The starting design was an antibody Fv directed at an Activator of Hsp90 ATPase homologue 1/2-like C-terminal domain-containing protein.

Target: MHEVKLEIKFDAPVEALYQAWYKPELLLQWFAPGEMILTQAMSSFSVGGKYRMVMQDPDYQQYLITGEYLQIEENRYLVFTWQVDEQEPVSQVRLTFERLNDSTSSLTLVHSELPDQAMQEHYQAHWIASLEKLSLLTL

Starting design: VH: EVQLVQSGAEVKKPGASVKVSCKASGYIFAVYAMHWVRQAPGQGLEWIGGIIPRYGKPIYRRKFQGRVTMTADTSTSTVYMELSSLRSEDTAVYYCARDENFAAGYWGQGTLVTVSS VL: DVQVTQSPSSLSASVGDRVTITCRSSQSVRWSKDLNLLSWYLHKPGKAPQLLIYEASNRASGVPDRFSGSGSGTDFTLTISSLQPEDFATYYCMQQLKDPQTFGQGTKVEIK

Predicted complex (target, then binder):
């Protein structure tokens, strides 16, 4: 069993940081690593609800990400499943949000149930690059 | 609300070029693909190409390759389609349409381009 | 390129009739188990096309429930359960799995 764990501080209120993980209009601005972009985002934001996102690279290759929300606690926790193109094994992402003060917050991201080390290294780079974009948004 | 407003009708001679604009509002312009579709008289809908403004790199249907140029101006939220070396067969109504959920959900009003000698 | 062929090319019908239009693609337009990148449009002269169905079977917002889509892979159907006066139009399917994206040739539904 392999996992990615990241802890990152943000210059944003915890409420704004939390919303960036489920509002499609915010996801479309940051939720893809590096030069990739998110071209579609849809979510039914409730426990048992499903989400779908499409990432596209500069060579126009597309990646379909799907999943289901397992736990939602506003401004504190978000847990969802993660699967790419129905070909990768299903994995799980757990987010923990903490208020540091009125204008800053922290995020702990754990992407678990990854099948091997290659996939762990892939998603570590993925999340670092995506979260770098998130840190640059004005929330 | 999403709105797509196209430039007005054009009349051109064979061999000329035309540039049609599509100004977008009501959504995040940079990240949604914009399609260009035309309908010649008595014909069906024909996809010409598309562009995602953030990338600025369009994809064109092969029959238009070399004659069409699509660009996006994020400062004005406007997509352009320029078609060169016009022929009478290029007479058509030209539409811009925004992609959503793998479908063109929002359409401009159309721009009639007439090519006549 | 993916060829998309509609059948029939035209039909005549009366208000209240059930109408069925088929769309066949030369290659599968299925991206995943429940995701087929095939949409349906209604088009009337002088107006922009209107999205009816996306992802093969989902009605777009504001589209009446007499319109339904079905199918997967290469074979798709648009059904109008009880034709209304405003439904006399030309209908198009479109695939978006592979570039270039392609429309069917259209099906004209005319009043009998």
């Amino acid at each position: 069993m392999h996992e990615v764990k990241l802890e990152i501080k943000f210059d944003a209120p915890v409420e704004a940081l939390y919303q960036a993980w489920y509002k499609p209009e915010l996801l479309l601005q940051w939720f893809a690593p590096g030069e990739m972009i998110l071209t579609q985002a849809m979510s039914s934001f409730s426990v048992g609800g499903k989400y779908r996102m499409v990432m596209q690279d500069p060579d126009y290759q597309q990646y379909l990400i799907t999943g289901e929300y397992l736990q939602i606690e506003e401004n504190r926790y978000l847990v969802f499943t993660w699967q790419v193109d129905e070909q990768e094994p299903v994995s799980q992402v757990r987010l923990t949000f903490e208020r540091l003060n009125d204008s800053t917050s922290s995020l702990t991201l754990v992407h678990s149930e990854l099948p091997d080390q290659a996939m762990q290294e892939h998603y570590q780079a993925h999340w670092i690059a995506s979260l770098e974009k998130l840190s640059l948004l004005t929330l | 609300e999403v709105q797509l407003v196209q430039s007005g009708a054009e009349v051109k001679k064979p061999g000329a070029s035309v540039k049609v604009s599509c100004k977008a509002s009501g959504y995040i312009f940079a990240v949604y693909a914009m399609h260009w579709v035309r309908q010649a008289p008595g014909q069906g809908l024909e996809w010409i190409g598309g562009i995602i403004p953030r990338y600025g790199k369009p994809i064109y249907r092969r029959k238009f390759q070399g004659r069409v140029t699509m660009t996006a101006d994020t400062s004005t939220s406007t997509v352009y389609m320029e078609l060169s070396s016009l022929r009478s067969e290029d007479t058509a109504v030209y539409y811009c349409a925004r992609d959503e959920n793998f479908a063109a959900g929002y359409w401009g009003q159309g721009t009639l381009v007439t090519v006549s000698s | 390129d993916v060829q998309v062929t509609q059948s029939p090319s035209s039909l005549s019908a009366s208000v209240g009739d059930r109408v069925t239009i088929t769309c066949r693609s030369s290659q599968s337009v299925r991206w995943s188990k429940d995701l087929n990148l095939l949409s349906w449009y209604l088009h009337k002269p002088g107006k922009a096309p209107q999205l009816l169905i996306y992802e093969a079977s989902n009605r777009a917002s504001g589209v009446p429930d007499r319109f339904s889509g079905s199918g997967s892979g290469t074979d798709f159907t648009l059904t109008i359960s009880s034709l209304q006066p405003e439904d006399f139009a030309t209908y198009y399917c479109m695939q978006q799995l592979k570039d270039p994206q392609t429309f069917g040739q259209g099906t004209k539904v005319e009043i009998k």

Structures and outcomes alike came from computation, not experiment. Binder residues are marked HC (heavy chain) or LC (light chain), and numbering runs sequentially along each chain.

HC CDR1 rested against a target helix at Leu28 and Gln29, HC CDR2 covered target Ile37 and the stretch from Gln56 to Tyr60, and HC CDR3 met target strand residues Gln40 and Val54. The LC loops lay over target Arg52, Val54, Gln62 to Leu64, and Glu86. This design was the first baseline.

## Design 1: HC D99P

HC Asp99, in CDR3, hydrogen-bonded to target Gln40. Looking at D99P, the predicted binding verdict was unfavorable. The binder could not be placed reliably. Proline cannot make that side-chain bond and may also have strained the loop.

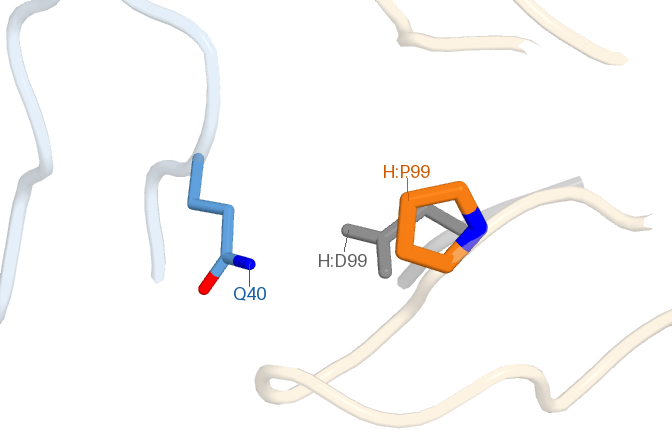
HC D99P near target Gln40, with the old side chain gray, the new one orange and the target blue. These views use one predicted model apiece and draw its polar contacts as dashes; the description keeps to bonds found in a majority of the models.

## Design 2: HC D99A

The same aspartate, partner to target Gln40, became alanine. Given D99A, predicted binding dropped. Again no dependable pose emerged. Since alanine is easier on the backbone than proline, the missing carboxylate was the likelier shared cause.

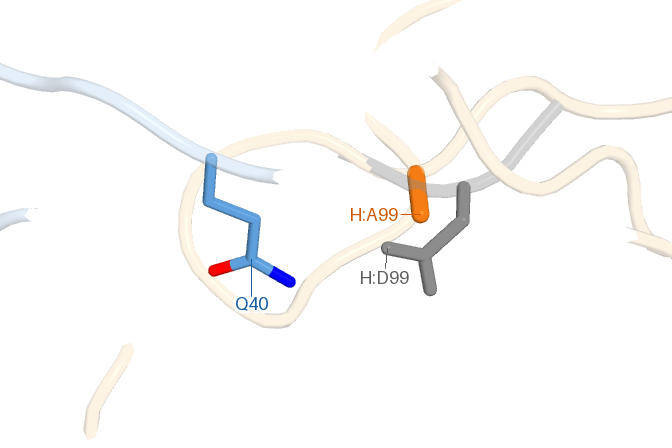
HC D99A beside target Gln40.

## Design 3: LC W31R + K33S

In CDR1, LC Trp31 lay against target Val54, Gln62, Tyr63 and Leu64, while the LC Lys33 backbone hydrogen-bonded to target Glu86. For predicted binding, W31R + K33S was highly beneficial, and this became the baseline.

LC Arg31 formed a salt bridge with target Asp85. LC Ser33 kept the backbone bond and added another hydrogen bond to target Glu86, though HC Tyr55 stopped packing against target Gln56. Polar partners probably suited this acidic loop, but neither change was tested alone.

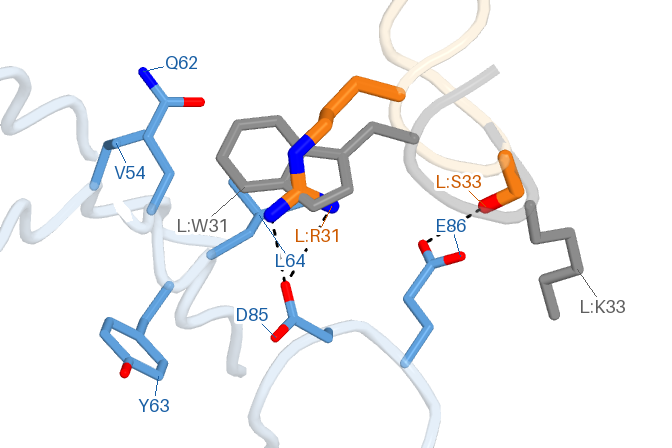
LC W31R + K33S with target Val54, Gln62, Tyr63, Leu64, Asp85 and Glu86.

## Design 4: LC R31L

Leucine replaced LC Arg31, which had paired with target Asp85. The computed call for R31L was that binding was down. Leucine only grazed target Val54 and Gln62, and the binder shifted: HC CDR1 gained contacts on the helix while HC CDR2 lost some with target Glu35 and Ile37. The salt bridge may have helped hold the binder's orientation.

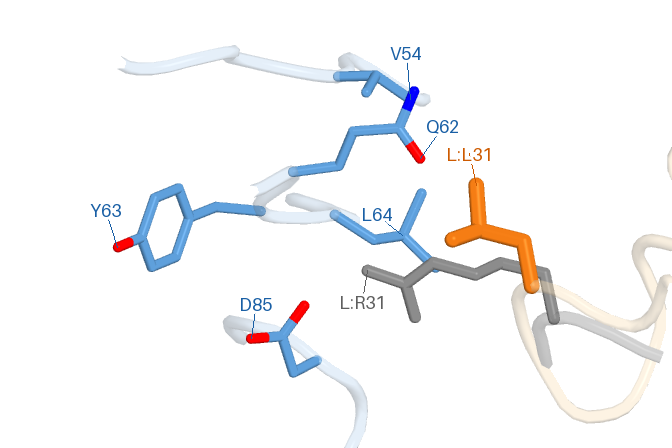
LC R31L among target Val54, Gln62, Leu64 and Asp85.

## Design 5: LC E55D

LC Glu55, in CDR2, made a salt bridge with target Arg52 and a hydrogen bond to target Gln40. With E55D applied, binding was expected to go down. Aspartate kept the bridge but not the hydrogen bond, and LC Leu35 lost contact with target Leu64. The charge was unchanged, so the shorter reach probably mattered.

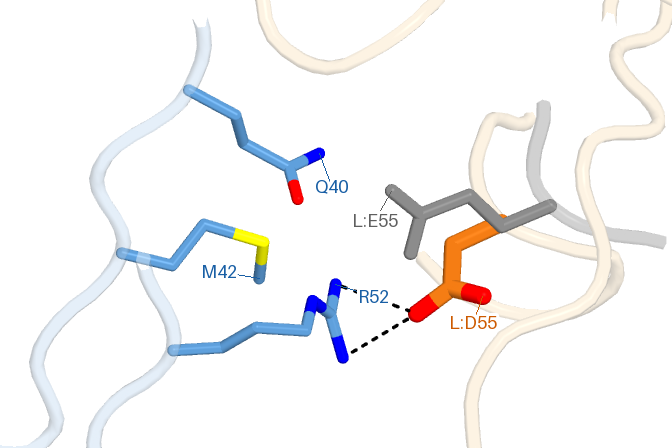
LC E55D with target Gln40, Met42 and Arg52.

## Design 6: HC F102K

HC Phe102, in CDR3, sat against target Gln40 and Val54. Looking at F102K, the predicted verdict was strongly unfavorable. No reliable pose was found. A flexible, charged side chain was presumably a poor substitute for a ring covering this partly nonpolar surface.

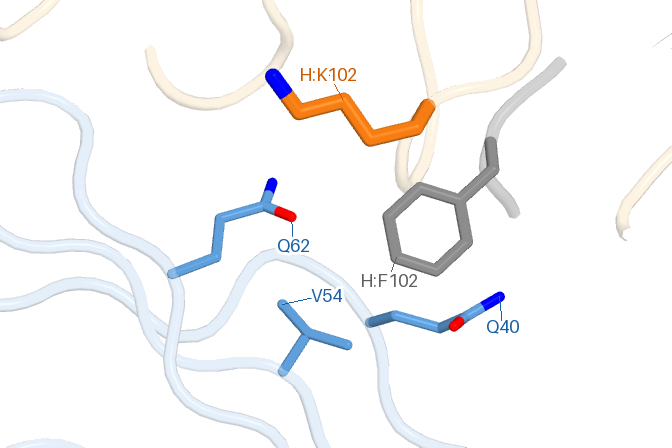
HC F102K near target Gln40, Val54 and Gln62.

## Design 7: LC R31Y

LC Arg31, the salt-bridge partner of target Asp85, became tyrosine. Given R31Y, modelled binding fell. Tyrosine leaned on target Leu64 but could not form the bridge. Together with the leucine result, this suggested that charge pairing was worth more here than nonpolar contact.

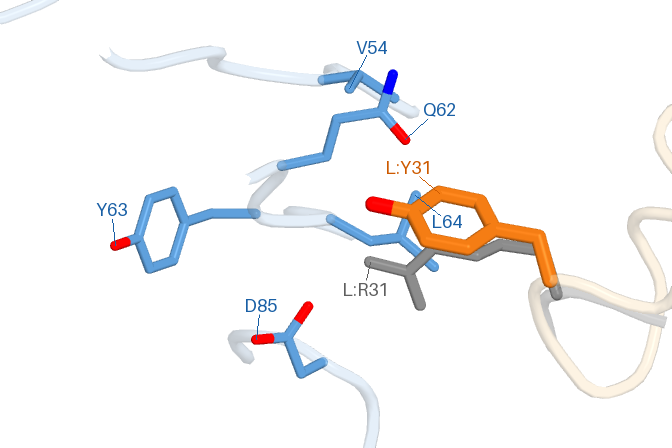
LC R31Y with target Gln62, Tyr63, Leu64 and Asp85.

## Design 8: HC I52D

HC Ile52, in CDR2, touched target Ile37 and Tyr60. For predicted binding, I52D was essentially inconsequential, and the baseline stayed.

Aspartate just brushed target Ile37 and Thr39. HC Val31 gained contact with the helix and HC Arg54 bonded to the backbone of target Leu38, while HC Tyr55 lost bonds to the backbone of target Glu35 and Ile37. These gains and losses may have cancelled.

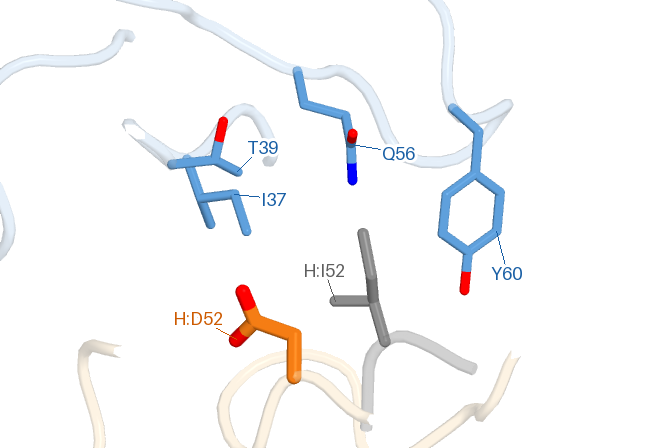
HC I52D among target Ile37, Thr39, Gln56 and Tyr60.

## Design 9: HC R54Y

HC Arg54, in CDR2, rested on target Ile37, close to the like charge of target Lys133. The computed call for R54Y was that binding was up, and the change joined the baseline.

Tyrosine still covered target Ile37. Elsewhere, HC Ile28 traded target Gln29 for Leu28, and HC Asn101 lost a hydrogen bond to target Gln40. Relieving repulsion while keeping a broad packing surface was the likely benefit.

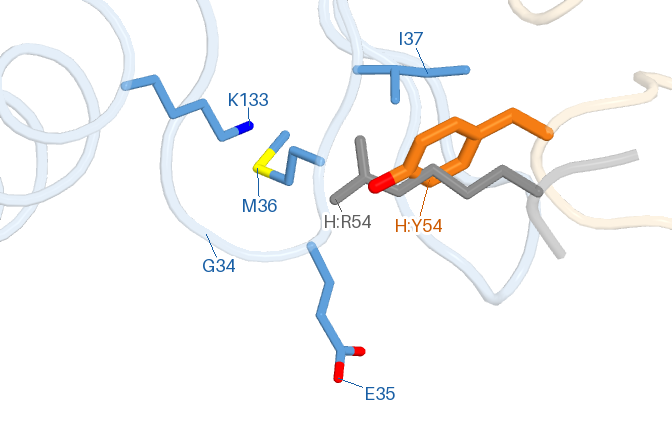
HC R54Y near target Glu35, Ile37 and Lys133.

## Design 10: LC S32K

LC Ser32, in CDR1, sat against target Glu86. With S32K applied, binding was expected to go down sharply. Lysine hardly contacted the glutamate despite its opposite charge, although the HC Ile52 backbone gained a bond to target Tyr60. The position may have needed a small residue, but the contacts did not explain so large a loss.

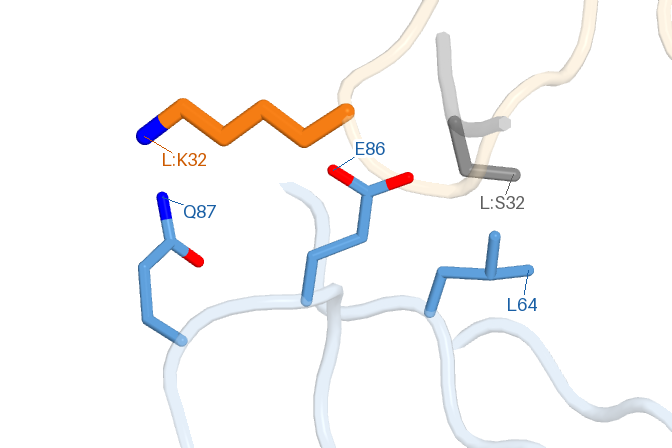
LC S32K with target Leu64, Glu86 and Gln87.

## Design 11: HC Y55F + K57V

In CDR2, HC Tyr55 hydrogen-bonded to the backbone of target Glu35 and Gln56 and nestled among target Ile37, Asp57, Pro58 and Tyr60. The HC Lys57 backbone bonded to target Tyr60. Looking at Y55F + K57V, the predicted verdict was unfavorable.

Phenylalanine kept the packing and extended it to target Gln56, but lost the hydrogen bonds. Valine retained the backbone bond to target Tyr60, and HC Ile52 gained a similar one. The missing hydroxyl was a plausible cause, though the changes were not separated.

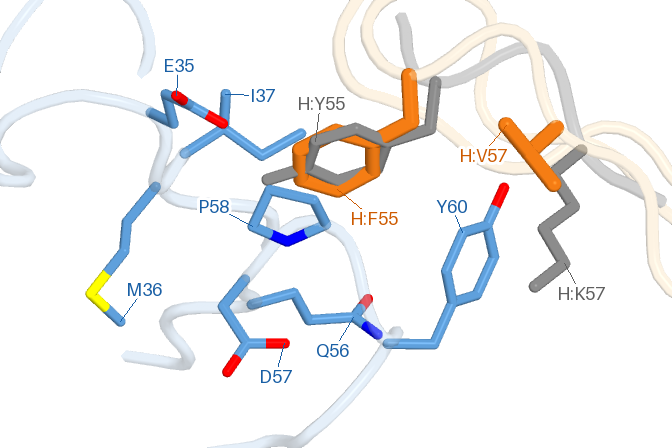
HC Y55F + K57V with target Glu35, Ile37, Gln56, Pro58 and Tyr60.

## Design 12: HC Y55E

Glutamate replaced HC Tyr55, which had bonded to the target backbone and packed between target Ile37 and Tyr60. Given Y55E, predicted binding dropped steeply. The complex could not be modelled with confidence. Losing the ring probably hurt, as might placing negative charge near target Glu35 and Asp57.

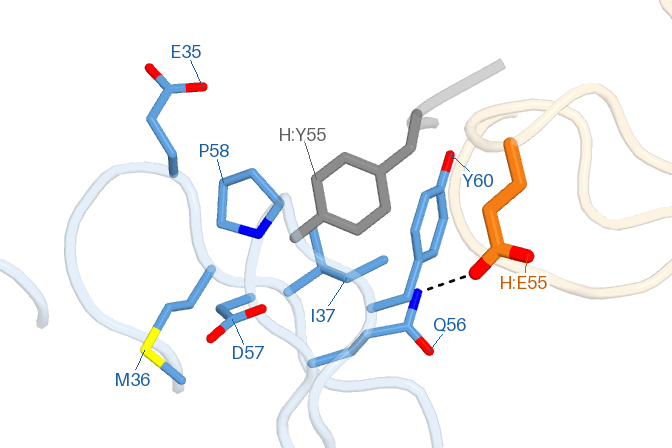
HC Y55E among target Glu35, Ile37, Gln56, Asp57 and Tyr60.

## Design 13: HC Y32I

HC Tyr32, in CDR1, leaned on target Leu28 in the helix. For predicted binding, Y32I was beneficial, and it was carried into the baseline.

Isoleucine itself only skimmed target Thr39. However, HC Phe102 now packed against target Arg52, and LC Arg31 hydrogen-bonded to target Gln62. The smaller side chain may have let other loops settle closer.

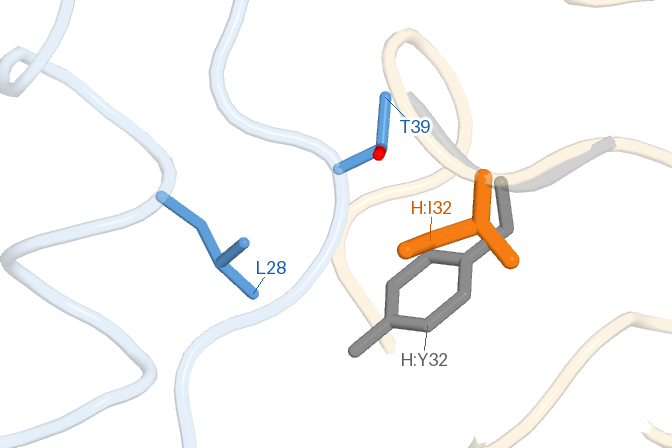
HC Y32I near target Leu28 and Thr39.

## Design 14: HC Y54I

HC Tyr54 lay on target Ile37. The computed call for Y54I was that binding was down. Isoleucine touched the same residue, so the contacts offered no explanation. Being uncharged was apparently not the whole story, and a flat ring may have fitted better.

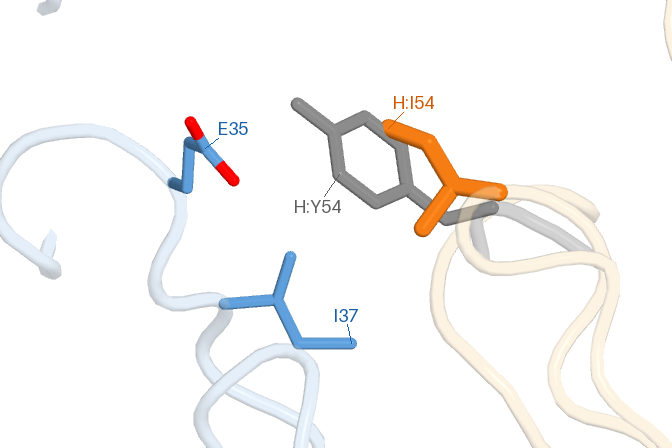
HC Y54I beside target Glu35 and Ile37.

## Design 15: HC I52Y

In this baseline, HC Ile52 rested against target Gln56. With I52Y applied, binding was expected to go down substantially. Tyrosine contacted target Gln56 and Tyr60, but LC Arg31 lost its hydrogen bond to target Gln62. Since aspartate had been tolerated in an earlier baseline, the added bulk probably disturbed the wider fit.

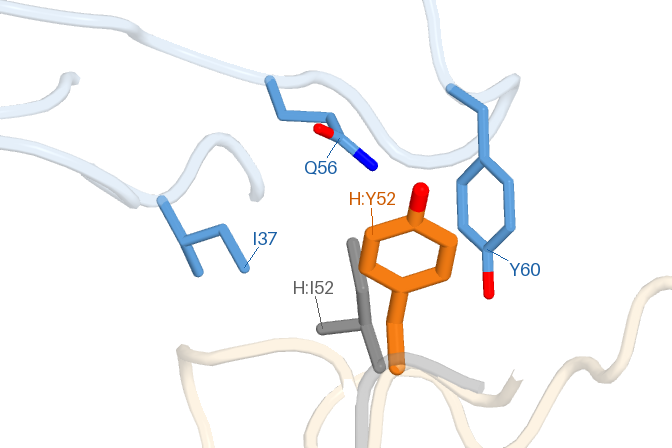
HC I52Y with target Ile37, Gln56 and Tyr60.

## The resulting design

The best design combined LC W31R + K33S with HC Y32I + R54Y. It was predicted to bind far better than the start, and its interface was modelled with confidence.

Final design: VH: EVQLVQSGAEVKKPGASVKVSCKASGYIFAVIAMHWVRQAPGQGLEWIGGIIPYYGKPIYRRKFQGRVTMTADTSTSTVYMELSSLRSEDTAVYYCARDENFAAGYWGQGTLVTVSS VL: DVQVTQSPSSLSASVGDRVTITCRSSQSVRRSSDLNLLSWYLHKPGKAPQLLIYEASNRASGVPDRFSGSGSGTDFTLTISSLQPEDFATYYCMQQLKDPQTFGQGTKVEIK

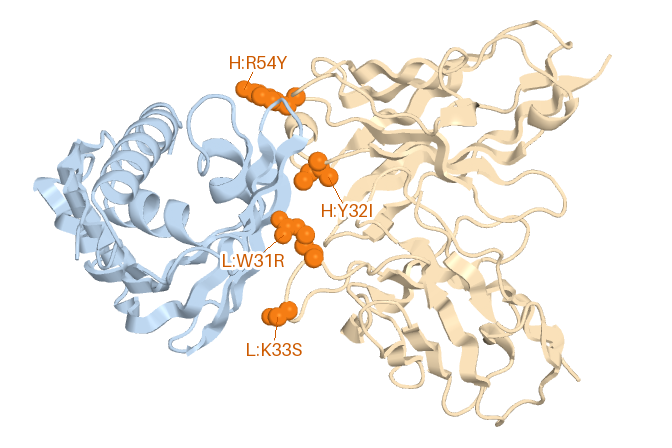
The whole final complex, with the target pale blue, the binder pale orange and side chains differing from the start as orange spheres.

## What the target wanted

The predictions favored aromatic side chains on the target's exposed strands: HC Tyr54 on Ile37, HC Phe102 over Gln40, Arg52 and Val54, and HC Tyr55 beside Ile37 and Tyr60, its hydroxyl reaching the target backbone. At the target's acidic Asp85 and Glu86, they favored LC Arg31 followed by small serines at LC 32 and 33, although the latter was only introduced as part of a pair. They also preferred the reach of LC Glu55 opposite target Arg52, aspartate at HC 99, and isoleucine over tyrosine at HC 32.

The changes most worth avoiding were charged replacements for the rings at HC 55 and 102, lysine at LC 32, and a bulky ring at HC 52.